Engineer: What is the starting design, and how does it sit?

Analyst: It is an antibody Fv against a transposon-transfer assisting protein from Eubacteriales. All structures and outcomes here are computed, not measured.

Engineer: The target sequence is: MMMFNVEEQNILAVLHAETREATIADIRMVLDNIDDLELEEVCRHTLNKLMKISDEEYAALDLEVDEGFAYEE

The starting design is: VH: EVQLQESGPGLAKPSQTLSLTCSVTGSSVTSHILNWIRKFPGNKLEYMGYIRRRGSTNYNPSLKSQISITRDTSKNHYYLQLNSVTTEDTATYYCARAELVTSILDVWGTGTTVTVSS VL: DIVLTQSPASLPVSLGQRATISCRASKSVSSSGIEYLHWYQQKPGQPPKPLIYLADNLESGVPARFSGSGSGTDFTLNIHPVEEEDAATYYCQHHGRDQLTFGGGTKLEIK

Predicted complex (target, then binder):
């Protein structure tokens, strides 16, 4: 089973979409606009992991939704 | 489709500055992580350095005092300068794009050969 | 720094047989469970051509007779069956956060 670390889970919690392909597209767009080397690395790891899993594995991910004030945006 | 093409002087003398150009077609130089690699006689490859999409650079420590990688967005070119060359800098020089996600060098120029000789 | 050591340096192989090329890293090339190790093929008079990314993924257009495996420090490129057009030099390459390095190359020759 593909494991996402805490930083990668945070990226997914913010940027996940209904399908694996749409989530990949969203994270690629963010990667195109980052100038922070460490955040770029996390995005690359997340993308490389998403590309290795199946759509079924993606759908089974339990991506926690942010609780609290972040949802107000 | 993105294409890369190197050009350079072909011949240089020891102690000169070597200046090479990588011309880009099919996209902008600001869209790529562009690497310079050279191949020595004997087929050994050496990474030289790269320039990120926002213009910052990373250089092989062994070359850091001699190397400069820049670009010109209006001409859509990347440049390599290597100062104070010796005969040991005789090589075929390539520019190559690193794929953003996987980091594989997926697009290469055809290479330009430089001989450093008295 | 990471040093990549390829073996053998020269590999003569008969048509139809299996070629096995080794790449060993002085330190792990794994980051977050992803193996940042790539393979390239270079024929005389041509630039290197990407073959395999992230240890075991075939680049588009690369024949299925090419395969990669390995993790951490030990990686293998396999070609089976070997065909005449496979005569070339093969390189492994690591791209880390601030490191890029190439293996020394393996020249595949058809007997």
């Amino acid at each position: 089973m593909m494991m996402f670390n805490v930083e990668e889970q945070n990226i997914l919690a913010v940027l996940h979409a209904e399908t694996r392909e749409a989530t990949i597209a969203d994270i690629r767009m963010v990667l195109d606009n980052i100038d922070d080397l460490e955040l770029e690395e996390v995005c690359r790891h997340t993308l490389n992991k998403l590309m290795k899993i199946s759509d079924e594995e993606y759908a089974a991910l339990d991506l926690e939704v942010d609780e609290g004030f972040a949802y107000e945006e | 489709e993105v294409q890369l093409q190197e050009s350079g002087p072909g011949l240089a003398k020891p102690s000169q500055t070597l200046s090479l150009t990588c011309s880009v077609t099919g996209s902008s130089v600001t869209s790529h992580i562009l690497n310079w690699i050279r191949k020595f006689p004997g087929n050994k490859l050496e990474y030289m350095g790269y320039i990120r999409r926002r213009g910052s650079t990373n250089y092989n420590p062994s070359l850091k005092s001699q190397i400069s990688i820049t670009r010109d967005t209006s001409k859509n070119h990347y440049y390599l300068q290597l100062n104070s060359v010796t005969t040991e800098d005789t090589a075929t020089y390539y520019c190559a794009r690193a794929e953003l996600v996987t980091s594989i060098l997926d697009v290469w120029g055809t290479g330009t050969t430089v001989t450093v000789s008295s | 720094d990471i040093v990549l050591t390829q073996s053998p340096a020269s590999l003569p192989v008969s048509l139809g047989q299996r070629a096995t090329i080794s790449c060993r890293a002085s330190k792990s090339v794994s980051s977050s469970g992803i193996e940042y190790l790539h393979w390239y093929q270079q024929k005389p008079g041509q630039p290197p051509k990407p073959l395999i990314y992230l240890a075991d993924n075939l680049e588009s257009g690369v024949p299925a007779r090419f395969s990669g495996s390995g993790s951490g420090t030990d990686f293998t490129l396999n070609i089976h069956p070997v065909e005449e057009e496979d005569a070339a030099t093969y390189y492994c390459q690591h791209h880390g956060r601030d490191q890029l390095t190439f293996g020394g190359g393996t020249k595949l020759e058809i007997k």

Analyst: HC and LC mark the binder's heavy and light chains, each numbered sequentially. HC Arg52, Arg53 and Arg54 meet an acidic stretch from target Leu31 to Leu37. HC Val101 and the light chain lie along the target helix bearing Arg44, His45, Asn48, Lys49 and Lys52. Each trial modifies the incumbent, the best design so far.

Engineer: True or false: LC Tyr36Glu would favor binding.

Analyst: True, predicted binding improves greatly, and this becomes the incumbent. Tyrosine hydrogen-bonds to target His45 and Asn48. Glutamate keeps the His45 bond and adds a salt bridge to target Arg44, so negative charge seems to suit this spot. Elsewhere, HC Arg52 gains a bridge to target Glu40, while HC Glu99 loses its bridge to target Arg28.

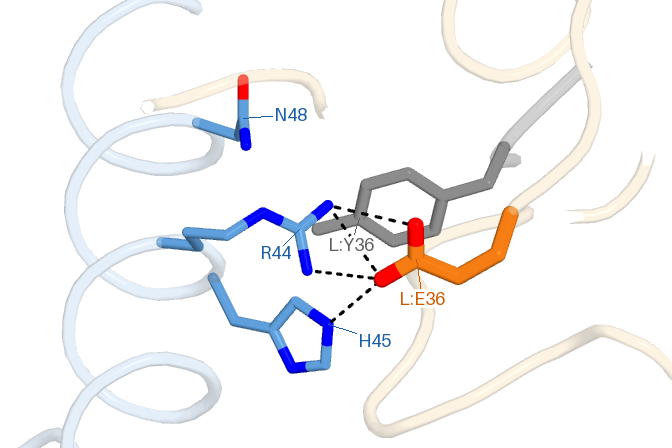
LC Tyr36Glu, old side chain gray and new orange, with target Arg44, His45 and Asn48 in blue. Here and below, any dashes link polar atoms that lie close in one sampled model; some don't hold up in repeat predictions, and the text doesn't count them.

Engineer: LC Ser32Arg with LC Leu54Ile: good idea or bad idea?

Analyst: Bad idea; predicted binding drops sharply. The serine hydrogen-bonds to target Asn5, Glu8 and Lys49, and the leucine rests on target Asn48. The variant has no reliable pose. Arginine may crowd the serine's site, but either replacement could be responsible.

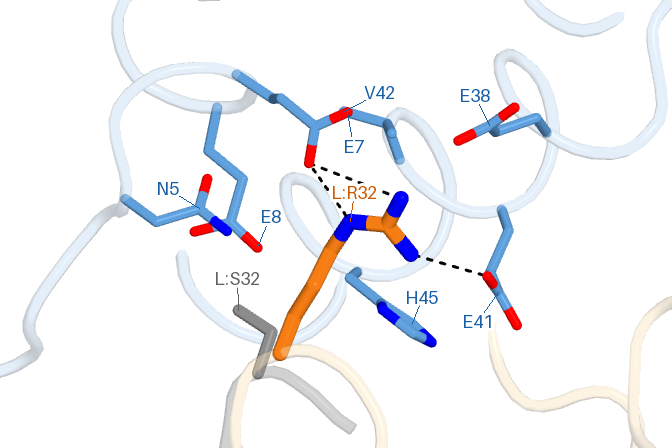
LC Ser32Arg with target Asn5, Glu8 and His45.

Engineer: Should LC Ser31Gly with LC Ile34Arg be avoided?

Analyst: Yes, modelled binding falls steeply. The serine bonds to target Glu41, and the isoleucine lies against target His45 and Lys49. The variant cannot be placed with confidence, so repulsion between arginine and that lysine is only a guess.

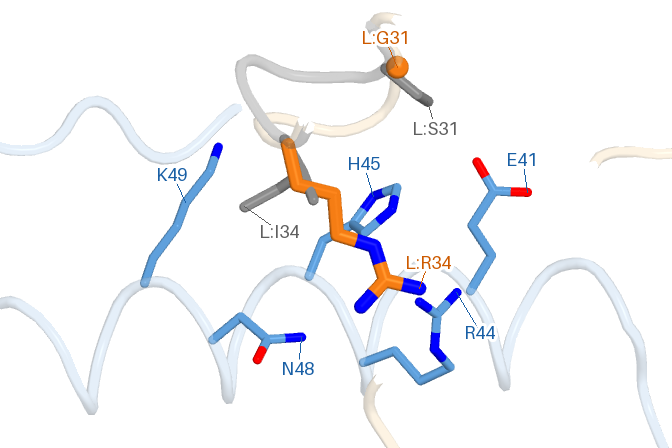
LC Ser31Gly and Ile34Arg laid onto the earlier pose, with target Glu41, His45 and Lys49.

Engineer: Suppose HC Arg52Leu and LC Leu54Phe were present. Would this be a poorer binder?

Analyst: Yes, a far poorer one is predicted, with no settled pose. The arginine bridges to target Asp35 and Glu40, which leucine cannot do. Phenylalanine also adds bulk where LC Leu54 meets target Asn48, and this trial cannot separate the effects.

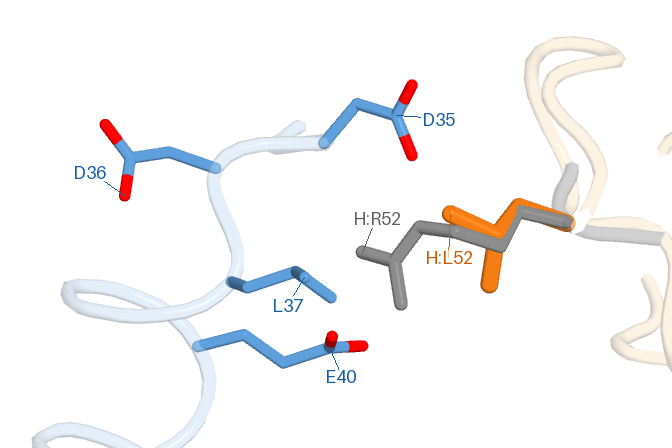
HC Arg52Leu laid onto the earlier pose, with target Asp35, Leu37 and Glu40.

Engineer: True or false: HC Arg53Lys would favor binding.

Analyst: False; predicted binding is about the same, so the incumbent stays. Lysine keeps the packing and salt bridge with target Asp32 but loses arginine's hydrogen bonds to the backbone of target Leu31, Asp32 and Ile34. A long, positive side chain may be enough here.

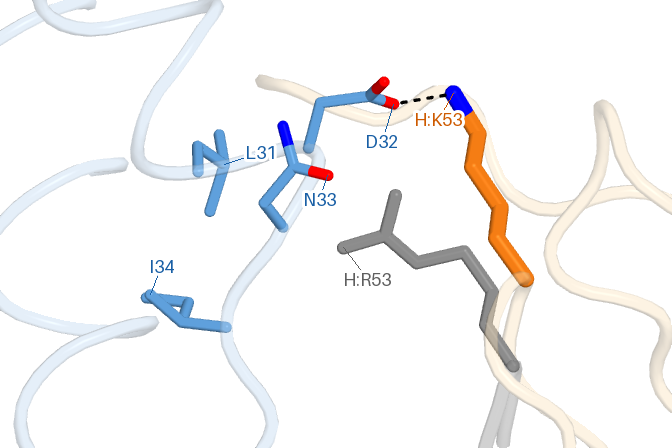
HC Arg53Lys with target Leu31, Asp32 and Ile34.

Engineer: HC Val101Ile with LC Asp56Met: good idea or bad?

Analyst: Bad; expected affinity drops a long way. Isoleucine keeps valine's contacts and also reaches target Met51. Methionine gives up aspartate's salt bridge to target Lys52 and finds no lasting partner. That loss is a plausible cause, though it isn't isolated.

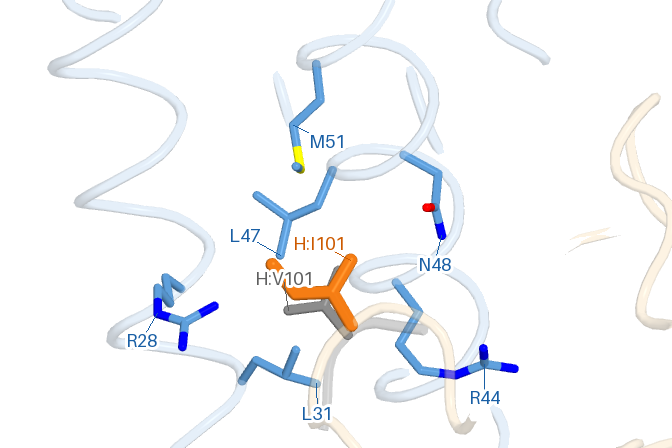
HC Val101Ile with target Arg44, Leu47, Asn48 and Met51.

Engineer: Should LC Asp56Arg with LC Asn57Leu be avoided?

Analyst: Yes, predicted binding is much weaker. Both original residues hold target Lys52, aspartate by a salt bridge and asparagine by a hydrogen bond. The new pose is uncertain, but arginine would bring a like charge, and leucine's side chain cannot hydrogen-bond.

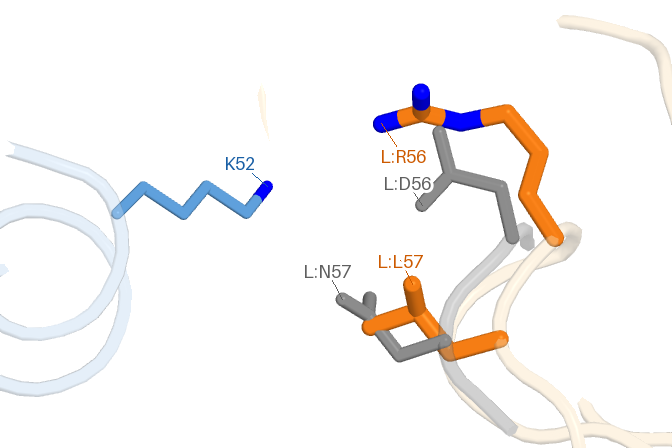
LC Asp56Arg and Asn57Leu with target Lys52.

Engineer: Suppose LC Glu36Asn were present. Would binding be poorer?

Analyst: Yes, far poorer in the prediction. Asparagine keeps the bond to target His45 but loses the bridge to target Arg44. Neutral tyrosine and asparagine both bond to His45 and both fall well short of glutamate, which suggests that the charge matters.

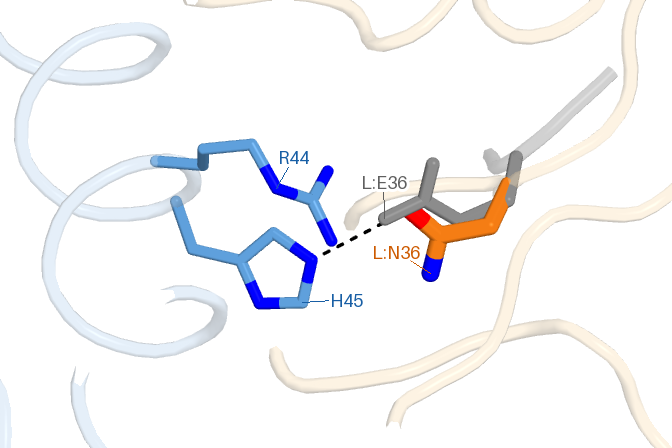
LC Glu36Asn with target Arg44 and His45.

Engineer: True or false: LC Ser31Gly alone would favor binding.

Analyst: False; it is predicted to disfavor binding. Glycine loses the hydrogen bond to target Glu41 and only grazes target His45. The bridge from LC Asp56 to target Lys52 also goes, perhaps because a looser loop shifts the fit. The earlier pairing fares worse still, suggesting that LC Ile34Arg adds its own harm.

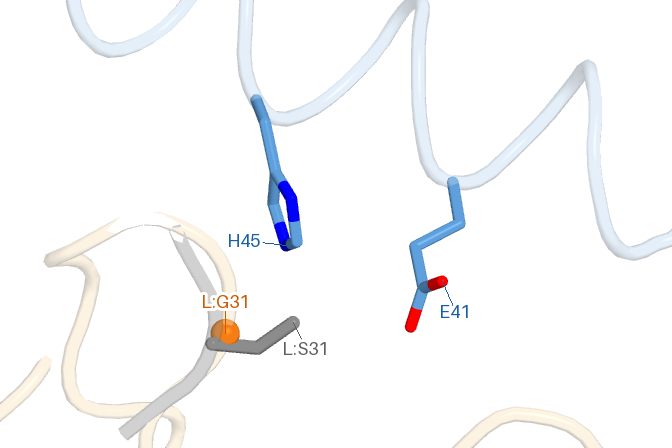
LC Ser31Gly with target Glu41 and His45.

Engineer: HC Ser103Leu: good idea or bad idea?

Analyst: Good idea; predicted affinity rises, and this is the new incumbent. Serine hardly reaches target Arg44, whereas leucine packs against it, probably along the arginine's hydrocarbon stem. That apparently outweighs losing the backbone bonds from HC Val101 and Thr102 to Arg44, and the bond from LC Ser31 to target Glu41.

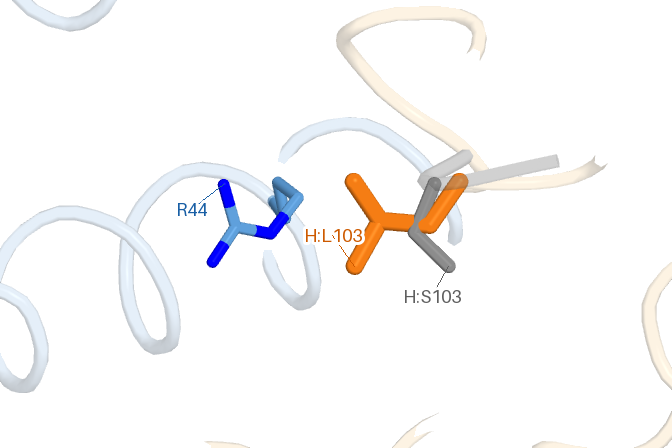
HC Ser103Leu with target Arg44.

Engineer: Should LC Leu54Phe on its own be avoided?

Analyst: Yes, computed binding drops. Either side chain rests on target Asn48, but with phenylalanine, HC Val101 loses its backbone bond to Asn48 and LC Ser32 stops packing against target His45. The larger ring may nudge its neighbors out of place.

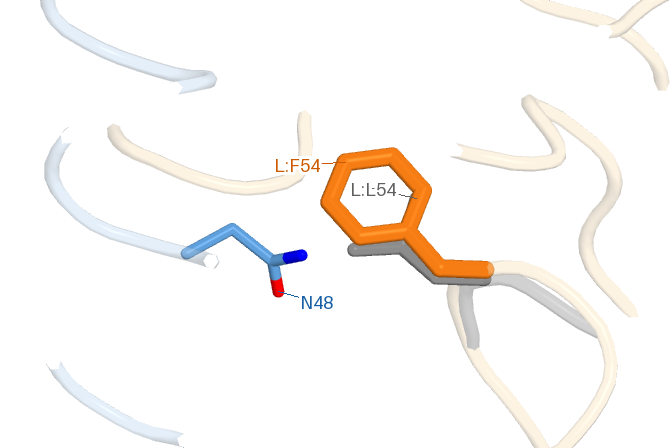
LC Leu54Phe with target Asn48.

Engineer: Suppose HC Arg54Ser and HC Ala98Glu were present. Would this be a poorer binder?

Analyst: No, a better one is predicted, and both enter the incumbent. Arginine bonds to the backbone of target Asn33 and leans on Asn33 and Asp35. Serine hydrogen-bonds directly to Asp35, which may help. HC position 98 has no persistent target contact before or after, but could act indirectly, so neither replacement gets sole credit.

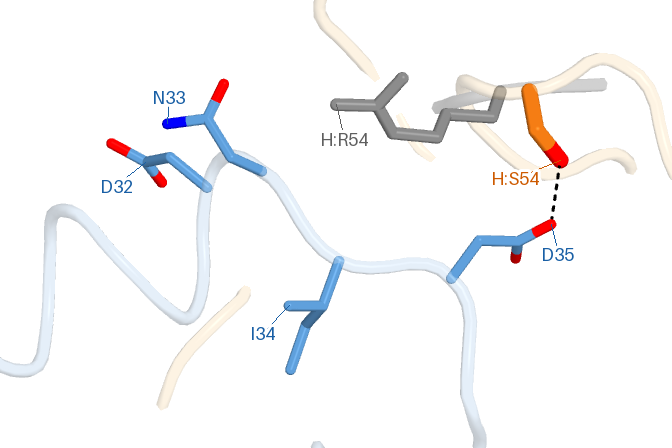
HC Arg54Ser with target Asn33 and Asp35.

Engineer: True or false: HC His32Asn with HC Glu99Asp would favor binding.

Analyst: False; modelled binding is essentially unaffected, and the incumbent stands. HC position 32 has no stable hold on the target either way. The glutamate only brushes target Arg28, so the shorter aspartate presumably has little to lose.

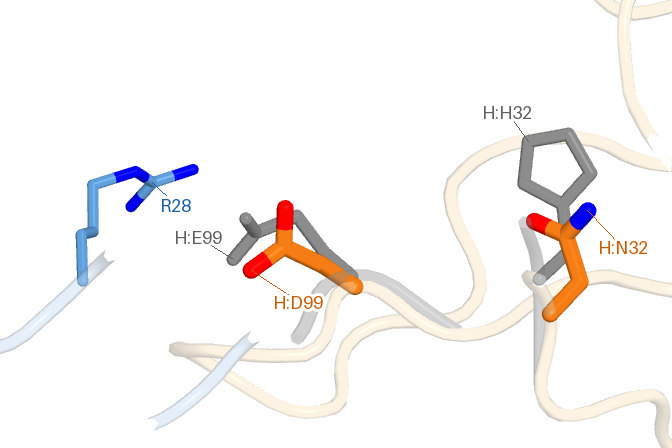
HC His32Asn and Glu99Asp with target Arg28.

Engineer: HC Arg52Tyr: good idea or bad?

Analyst: Bad; predicted binding falls sharply. Arginine bridges to target Asp35 and Glu40 and lies against Leu37. With tyrosine the binder sits differently, and this residue meets target Arg28, Met29 and Asp32 instead. As the leucine variant also hints, positive charge here probably anchors the pose.

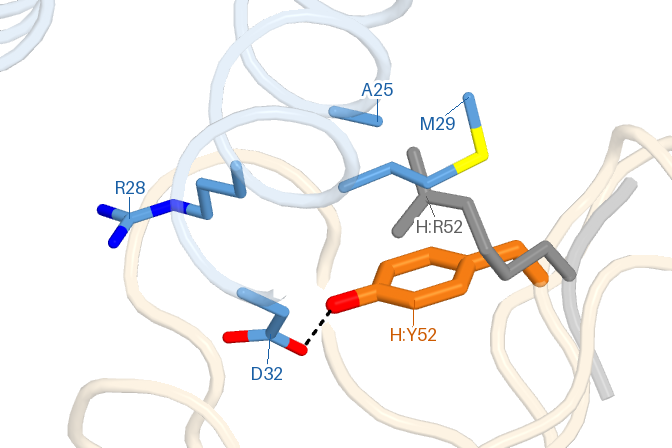
HC Arg52Tyr, the old binder laid onto the new pose, with target Arg28, Met29 and Asp32.

Engineer: Should HC Ser54His with LC Ser32Gln be avoided?

Analyst: Yes, expected binding drops greatly. Histidine keeps serine's contacts with target Asp35. Glutamine still bonds to target Asn5 but loses the side-chain bonds to target Glu8 and Lys49. That points toward the light-chain replacement, without proving it.

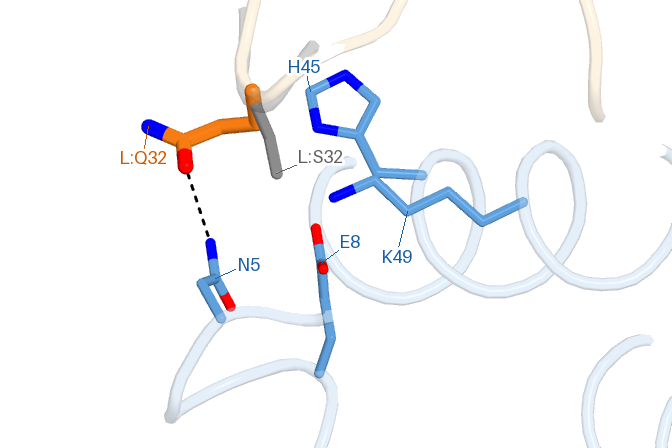
LC Ser32Gln with target Asn5, Glu8, His45 and Lys49.

Engineer: Suppose LC Glu35Gln were present. Would this be a poorer binder?

Analyst: No, it is predicted to be about as good, and the incumbent stays. Neither residue keeps contact with the target, which likely explains why removing the charge matters so little.

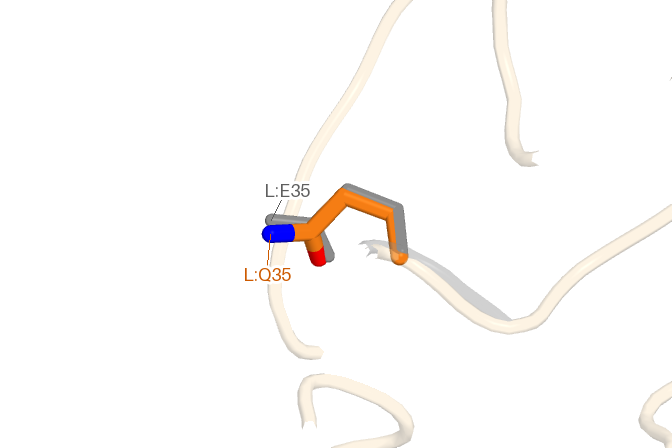
LC Glu35Gln, with no target residue close enough to draw.

Engineer: Which design is best overall?

Analyst: The one carrying LC Tyr36Glu with HC Arg54Ser, Ala98Glu and Ser103Leu. Its predicted binding is far better than the start's, and its interface is modelled with confidence.

Its sequence is: VH: EVQLQESGPGLAKPSQTLSLTCSVTGSSVTSHILNWIRKFPGNKLEYMGYIRRSGSTNYNPSLKSQISITRDTSKNHYYLQLNSVTTEDTATYYCAREELVTLILDVWGTGTTVTVSS VL: DIVLTQSPASLPVSLGQRATISCRASKSVSSSGIEELHWYQQKPGQPPKPLIYLADNLESGVPARFSGSGSGTDFTLNIHPVEEEDAATYYCQHHGRDQLTFGGGTKLEIK

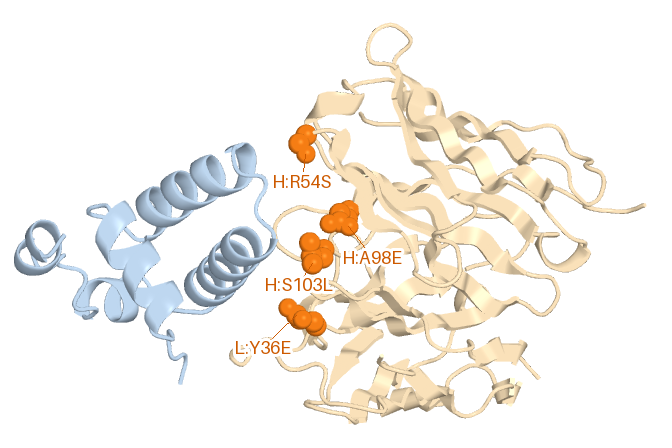
The final complex, target pale blue and binder pale orange, with side chains that differ from the start as orange spheres.

Engineer: What does this target want from a binder?

Analyst: At its acidic stretch, the predictions favor HC Arg52 against target Asp35 and Glu40, with arginine or lysine at HC 53. They also favor small, polar HC Ser54, at least alongside HC Glu98.

Along the helix, they favor nonpolar packing from HC Val101, HC Leu103, LC Ile34 and LC Leu54. They strongly prefer acidic LC Glu36, although in the final model it bonds to target His45 and sits near like-charged Glu41, with its Arg44 bridge no longer evident. They also favor keeping small, hydrogen-bonding serines at LC 31 and 32, and LC Asp56 and Asn57 against target Lys52.

They disfavor uncharged replacements at HC 52 or LC 36, glycine at LC 31 and phenylalanine at LC 54. On the evidence of paired replacements only, they also warn against bulk at LC 32, arginine at LC 34 and leaving target Lys52 without its acidic partner.